Designing a minibinder against a thioredoxin-like protein

The target is a thioredoxin-like fold domain-containing protein from Hyphomicrobium.

Target sequence: MRRLLVGFFFALLMSLPLGASRADLDITSTPSNVDFELVVVEADGCIYCRLFRRDVLPAYEASKQGKDAPVRFLDVNDIETARLDLKSTVDVVPTFVIVKSQHEVGRISGYMGPENFFHSIKYLIASAP

Starting binder sequence: DEELSPEEEAFVKLYLMFLDYYKSGDYEEFILSNEEFRKYFTEDELREIVEELNAIPEGEPDNSGLQKVFEKFHPLFLRRYKEENQ

A model of the two together, with the target as the first chain:
């Protein structure tokens, strides 16, 4: 009874606190810009949304901007449940929203290719308060 | 999740070619003379596309007007694509 109780509590302690590994996550050097996200508002059947995913997304995810503002995809029908503080409605897909702590910093409405996208994203992040 | 169909690839080709010239602001000559645009649109249709593009309000970074013009002509493109590839 005493040996089983000690083994059970020790195993529970080992699985709960060490399994979380929160200290290891905190040791990982994360840039101060982790609070930024790129919310990509999209819809099924959107050709320009698929162009973004094909032509830009791989390069974005590999870039400094992509590491500082990770992509979050959001279906346009799910906006009301997403708990985002948007400055205006979304009128076109794709719409690219830079958010900081769920608050919109700025957006790009529509897709005009890789150069326009990277230029606009760099500007929005640099201009953020 | 889905790859582009052959007709979608052809439409995307027109869009991406246009984007390379859009920055100059002199896209009328490009659209009216380009072989890929002329393959799928009549001269009157190309002039209508140019008129719709010229009517887009100026402003950065709003790209929605450009997409809406191309979306307007997408059904006509699809009809012509099928005719060219019968």
């Amino acid at each position: 009874m005493r040996r089983l109780l000690v083994g059970f509590f020790f195993a529970l302690l080992m699985s709960l606190p060490l399994g979380a590994s929160r200290a290891d996550l905190d040791i990982t050097s994360t840039p101060s810009n982790v609070d930024f996200e790129l919310v990509v508002v999209e819809a099924d059947g959107c050709i320009y949304c698929r162009l973004f995913r094909r032509d830009v997304l791989p390069a974005y995810e590999a870039s400094k901007q992509g590491k500082d503002a990770p992509v979050r995809f959001l279906d346009v029908n799910d906006i009301e449940t997403a708990r985002l503080d948007l400055k205006s409605t979304v009128d076109v897909v794709p719409t690219f929203v830079i958010v900081k702590s769920q608050h919109e910093v700025g957006r790009i409405s529509g897709y005009m290719g890789p150069e326009n996208f990277f230029h606009s994203i760099k500007y929005l992040i640099a201009s953020a308060p | 999740d889905e790859e582009l169909s052959p007709e979608e690839e052809a439409f995307v080709k027109l869009y991406l070619m246009f984007l390379d010239y859009y920055k100059s602001g002199d896209y009328e000559e490009f659209i009216l003379s380009n072989e890929e645009f002329r393959k799928y649109f009549t001269e009157d249709e190309l002039r209508e596309i140019v008129e719709e593009l010229n009517a887009i309000p100026e402003g950065e970074p709003d790209n929605s007007g450009l997409q809406k013009v191309f979306e307007k002509f997408h059904p006509l493109f699809l009809r012509r694509y099928k005719e060219e590839n019968q």

All structures and binding effects here are computed predictions that only experiments could confirm.

Problem 1. Binder L4, in a loop, rests against target R50, while binder E9, in helix 1, forms a salt bridge with target R54. What follows from L4→P and E9→W together?

Solution. Predicted affinity decreases sharply, and the starting sequence remains the working design. No reliable bound arrangement emerges. Losing both the leucine contact and the charge pair may be responsible, but their effects cannot be separated.

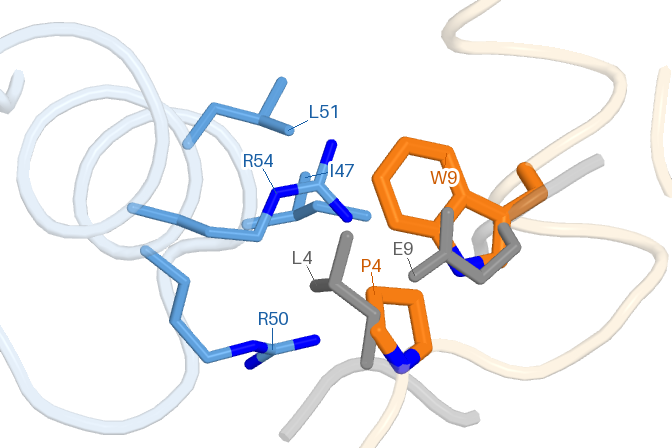
L4→P and E9→W near target I47, R50, L51 and R54, with old side chains gray, new ones orange and target residues blue. Here and below, any dashes link polar atoms that lie close in one sampled model; the discussion ignores those that don't recur across predictions.

Problem 2. Binder L4 touches target R50, and F70, in helix 5, grazes target Y48. How do L4→W and F70→L fare?

Solution. Predicted binding is essentially unchanged, so neither is kept. W4 spreads across target I47, R50, L51 and R54, and L70 meets Y48. Binder F11 and K68 gain contacts, but E9 loses its salt bridge and E71 leaves target Y48, so gains and losses may cancel.

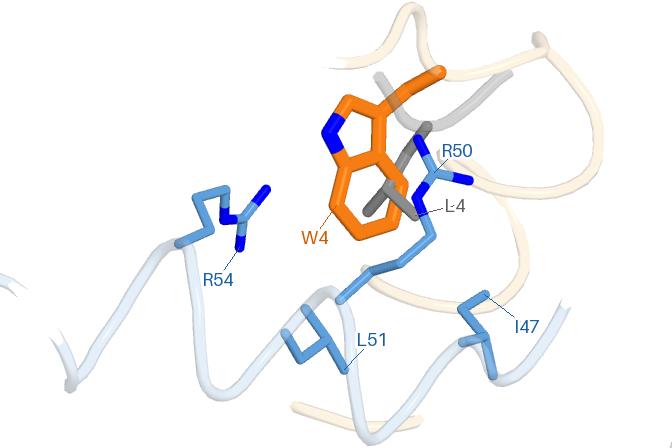
L4→W beside target I47, R50, L51 and R54.

Problem 3. Binder loop residue P61 skims target R107, I108, S109 and S120. What if P61→I accompanies L4→F, at the contact with target R50?

Solution. Predicted affinity increases, and both substitutions enter the working design. F4 covers target I47, R50, L51 and R54, whereas I61 makes only glancing contacts. The ring plausibly suits this patch of aliphatic side chains and arginine stems, although this round isolates neither substitution.

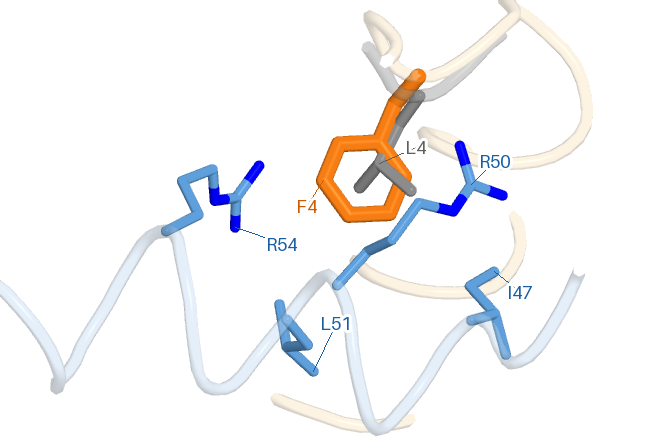
L4→F with target I47, R50, L51 and R54.

Problem 4. In binder helix 1, L16 only just reaches target L51, R54 and D55. What does L16→Y do?

Solution. It is expected to enhance affinity and is carried forward. Y16 lies against target L51, D55 and Y111, hydrogen bonding to D55 and Y111. Tyrosine seems to fit this mixed surface by offering a ring to the nonpolar part and a hydroxyl to the polar groups.

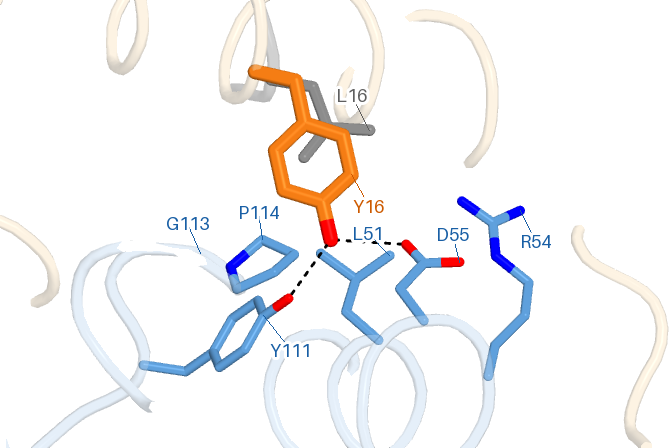
L16→Y among target L51, R54, D55 and Y111.

Problem 5. Binder Y15, in helix 1, contacts target Y48 and hydrogen bonds to the backbone of target Y111. Binder K23 currently has no stable partner, and F70 grazes Y48. What comes of Y15→F, K23→G and F70→N?

Solution. Predicted binding is reduced, and the set is dropped. F15 touches target Y48, L51, Y111 and M112 but lacks the hydrogen-bonding hydroxyl, while N70 makes only faint contacts. The lost bond may matter, as may a helix-loosening glycine or a polar residue at 70.

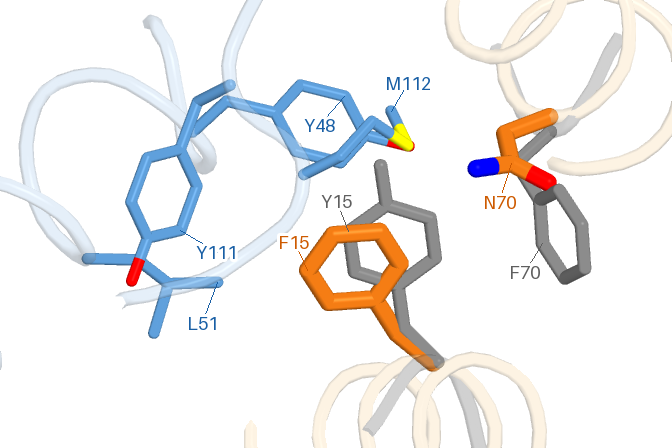
Y15→F and F70→N near target Y48, L51, Y111 and M112.

Problem 6. What happens when binder F70, at the edge of target Y48, changes alone through F70→E?

Solution. Predicted affinity decreases, so F70 stays. This happens even though E70 contacts and hydrogen bonds to target Y48, and binder F11 and E60 gain contacts. Binder E71 loses its hold on Y48, and placing a charge in a hydrophobic position may cost more than the new bond repays.

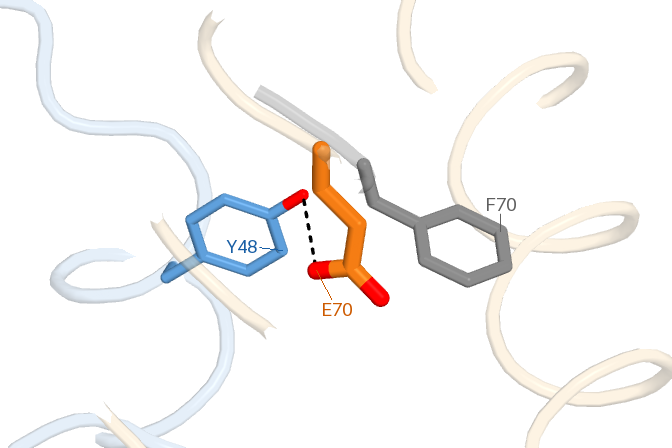
F70→E next to target Y48.

Problem 7. In binder helix 1, V12 touches target I47 and L51, and Y22 touches target M112. In helix 5, S64 meets target V92 and S109, pairing backbones with S109. What is the effect of V12→L, Y22→R and S64→A?

Solution. The combination is expected to reduce affinity and is set aside. L12 and A64 retain their predecessors' contacts, but R22 has no lasting partner. Removing the aromatic ring from target M112 is the most visible explanation, though the other substitutions could contribute.

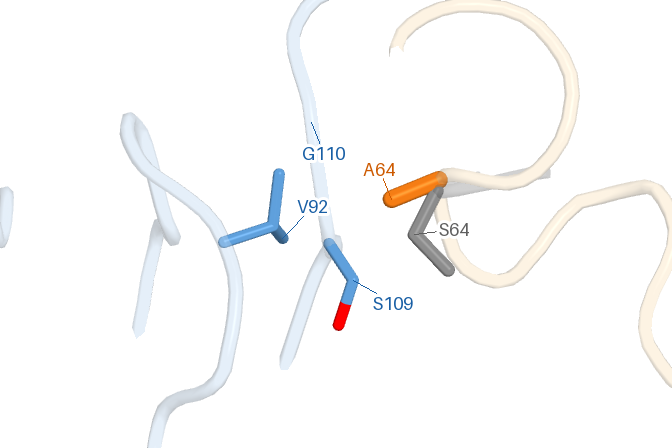
S64→A beside target V92, S109 and G110.

Problem 8. Binder F4 covers target I47, L51 and the positively charged R50 and R54. How does the design respond to F4→D?

Solution. Predicted binding is greatly reduced, and F4 is retained. D4 forms a salt bridge with target R50, but the broad packing disappears, along with the bridge from binder E9 to target R54. This patch appears to value nonpolar coverage above an opposite charge.

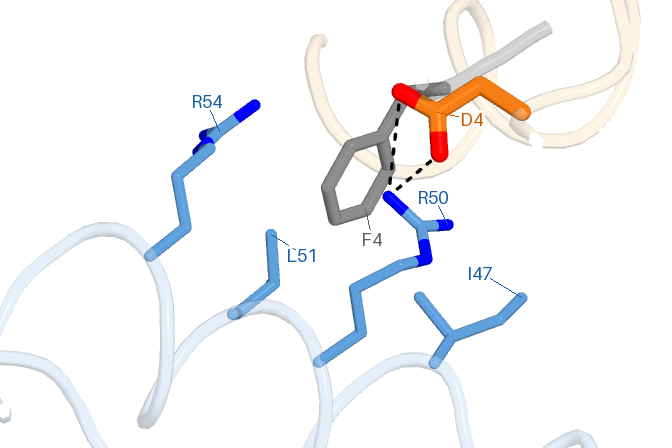
F4→D near target I47, R50, L51 and R54.

Problem 9. Binder E3, in the same loop, hydrogen bonds to target R50 through its backbone. What does the charge reversal E3→R bring?

Solution. Predicted affinity stays about level, and the working design keeps E3. R3 makes the same backbone bond, which probably explains why the side chain matters little.

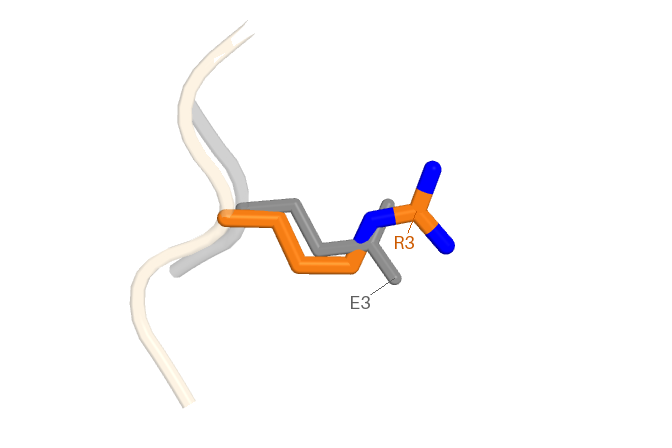
E3→R, with no target residue close enough to draw.

Problem 10. Binder I31 sits in helix 2 without any persistent target contact. What would you expect from I31→L?

Solution. Predicted binding is improved, and L31 joins the working design. It has no persistent target contact either, although binder F11 now touches target Y48. A shift in the binder's own packing is possible, but the contacts offer no direct explanation.

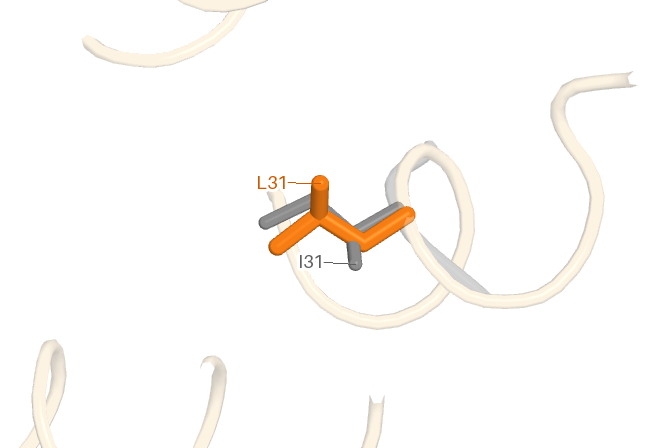
I31→L, with no target residue near enough to show.

Problem 11. Binder F70 still brushes target Y48. Where does F70→M lead?

Solution. Predicted binding is about the same, so the substitution is not adopted. M70 also brushes Y48, and binder K23 gains contact with target M112. Leucine and methionine appear in tolerated variants, and asparagine and glutamate in disfavored ones, suggesting that position 70 prefers hydrophobic side chains.

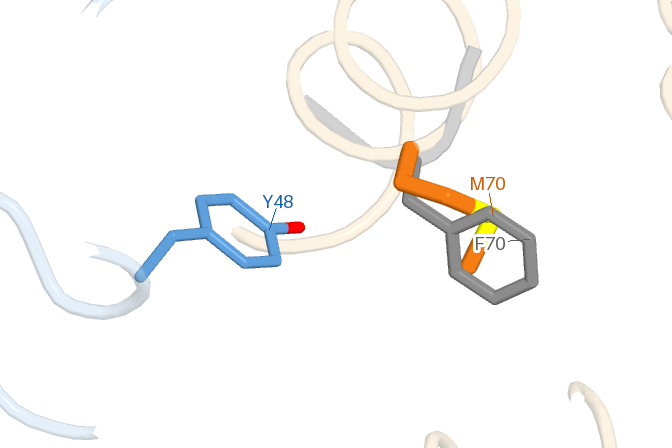
F70→M beside target Y48.

Problem 12. Binder Y15 touches target Y48 and bonds to the Y111 backbone, while L19, a helical turn along, rests on target M112. What results from Y15→F with L19→Y?

Solution. Predicted affinity decreases, and both are discarded. F15 again trades its hydrogen bond for wider packing, and Y19 reaches target M112 and N116, but binder F11 and Y22 lose their contacts. The missing hydroxyl is again a suspect, as is crowding around M112.

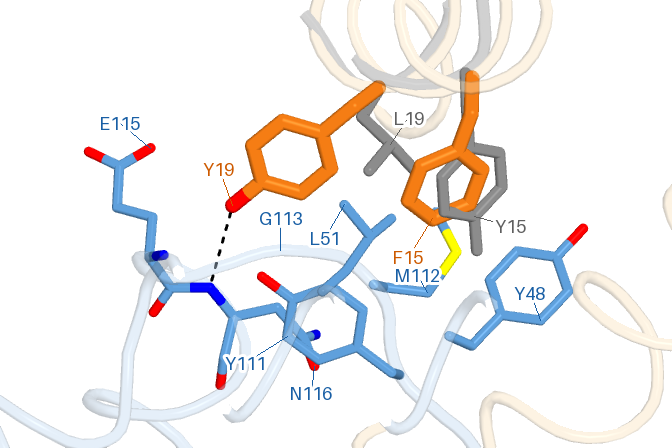
Y15→F and L19→Y among target Y48, L51, Y111, M112 and N116.

Problem 13. Binder Q67, in helix 5, lies against target Y48 and hydrogen bonds to the backbones of target V93 and Y111. What if Q67→A is paired with L19→P, at the contact with target M112?

Solution. The pair is expected to reduce affinity and is not kept. A67 only skims target V92, with no side-chain hydrogen bonds. P19 still touches M112, but binder Y22 leaves it, and K23 loses a salt bridge to target E115. Both the missing amide and a proline-distorted helix are plausible causes.

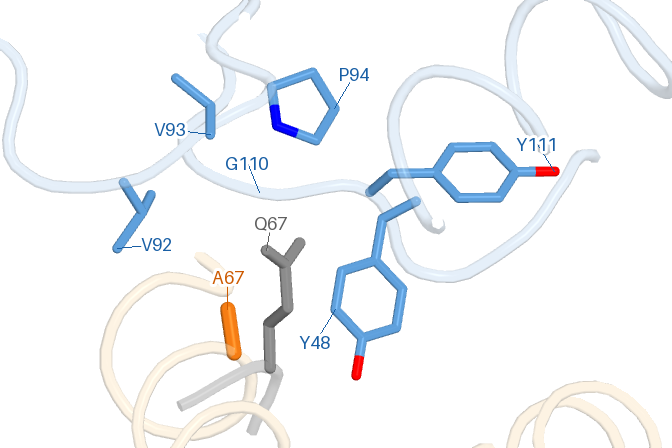
Q67→A near target Y48, V92, V93 and Y111.

Problem 14. Binder N63, in helix 5, pairs backbones with target S109, hydrogen bonds to target N116 and the G110 backbone, and touches G110 and M112. How does N63→K turn out?

Solution. Predicted binding is roughly unchanged, and N63 stays. K63 keeps only faint contact with target S109 and M112, and binder Y22 and I61 also lose interactions. A new salt bridge from binder K68 to target D91 may compensate, though the contacts do not fully explain this tolerance.

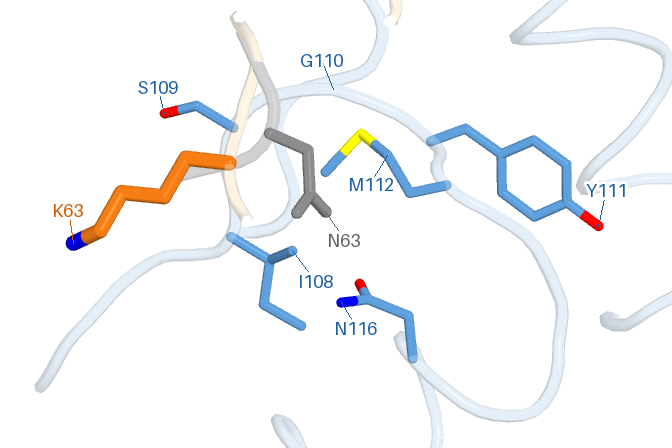
N63→K with target S109, G110, M112 and N116.

Problem 15. Consider binder F4 again, lying across target I47, R50, L51 and R54. What does F4→V, another hydrophobic choice, produce?

Solution. Predicted affinity decreases steeply, so F4 remains. V4 scarcely reaches target R50, while binder F11 loses target Y48 and Y16 loses target L51. Hydrophobic character alone seems insufficient without the reach to span the patch.

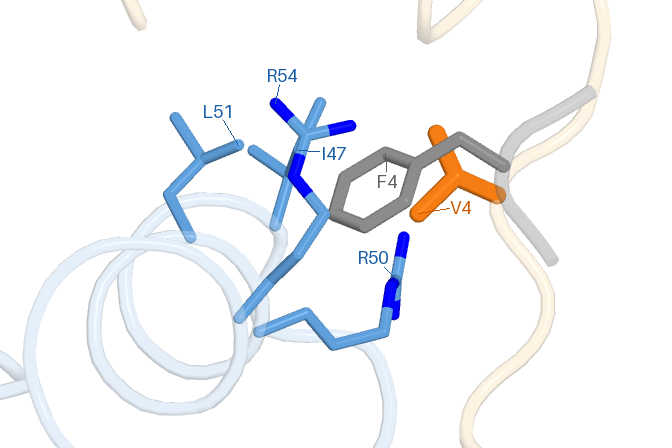
F4→V beside target I47, R50, L51 and R54.

Problem 16. Binder N63 bonds to target S109, G110 and N116, and Q67 to the backbones of target V93 and Y111. What happens with N63→L and Q67→W?

Solution. Predicted binding is strongly reduced, and the working design stands. L63 touches only target M112. W67 contacts target Y48, V92 and V93 and keeps a bond to V93, but not to Y111. Added nonpolar bulk probably leaves target backbone groups without partners, though neither substitution is tested alone.

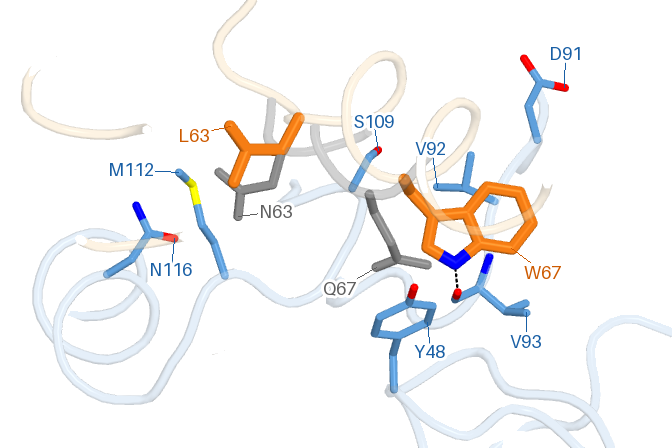
N63→L and Q67→W among target Y48, V92, V93, S109, M112 and N116.

Problem 17. In the current model, binder I61 pairs backbones with target S109 and touches S120 and L124. Binder Y22 meets target M112, and Q67 bonds to target V93 and Y111. What do Y22→F, I61→K and Q67→F do together?

Solution. They are expected to reduce affinity, and none is kept. F22 and K61 find no stable partners, and F67 touches target Y48, V92 and G110 without hydrogen bonding. Binder N63 and S64 also lose contacts, so a looser fit along the target's backbone is a likely contributor.

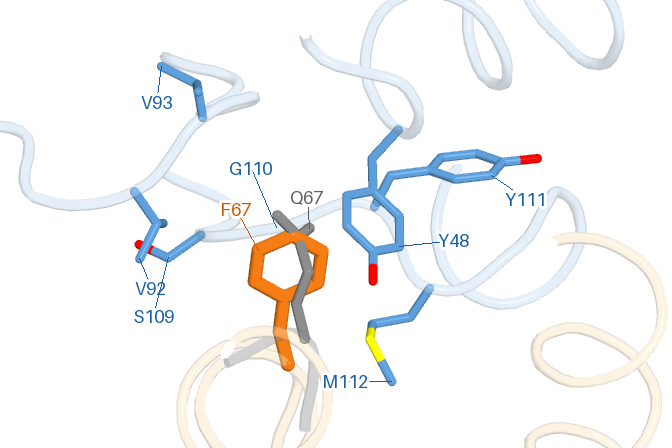
Q67→F near target Y48, V92, V93, G110 and Y111.

Problem 18. Binder D20, in helix 1, has no regular target partner, I61 engages target S109, S120 and L124, and L66, in helix 5, touches target M112. What follows from D20→P, I61→P and L66→V?

Solution. Predicted affinity increases, and all are kept, restoring the original proline at 61. P20 has no regular partner, P61 makes only light contacts, V66 still meets target M112, and binder F11 leaves target Y48. These contacts do not explain the gain. Altered backbone flexibility might contribute, but no single substitution can take the credit.

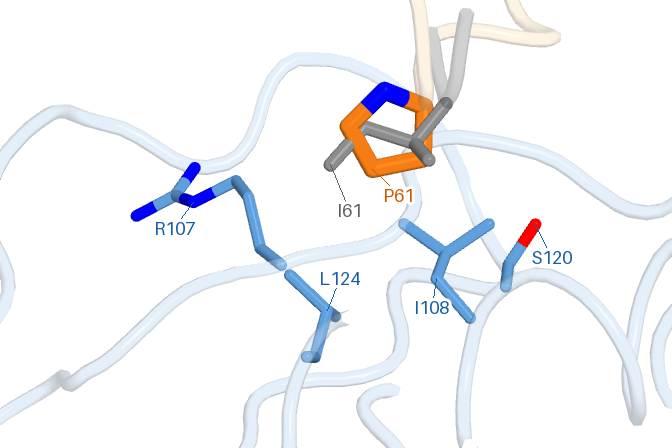
I61→P beside target R107, I108, S120 and L124.

This working design is the best overall, with predicted binding greatly improved over the start. It carries L4→F, L16→Y, D20→P, I31→L and L66→V.

Final binder sequence: DEEFSPEEEAFVKLYYMFLPYYKSGDYEEFLLSNEEFRKYFTEDELREIVEELNAIPEGEPDNSGVQKVFEKFHPLFLRRYKEENQ

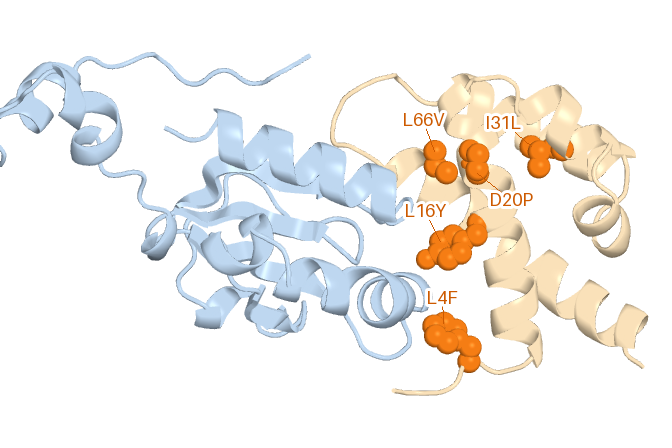
The final complex, with the target pale blue, the binder pale orange and side chains that differ from the start as orange spheres.

What, then, does this target want from a binder? The predictions favor a broad hydrophobic side chain at binder position 4, with phenylalanine the best supported, covering target I47, R50, L51 and R54. Nearby, binder V12 adds nonpolar contact, while E8 and E9 pair with the arginines. At position 16 they favor tyrosine, which combines packing with hydrogen bonds to target D55 and Y111.

The favored designs also keep binder Y15 and Q67, which touch target Y48 and bond to the target's backbone, and they surround target M112 with binder L19, Y22 and an aliphatic residue at 66. The evidence for these positions comes from combined substitutions. Binder N63 and S64 pair with the target strand at S109, although position 63 tolerates lysine. Residues away from the interface can matter too, as L31 suggests.

The predictions argue against aspartate or valine at binder position 4, a charged or polar residue at 70, and combinations that give up the hydrogen bonds of Y15 or Q67. They favor added packing where those bonds remain intact.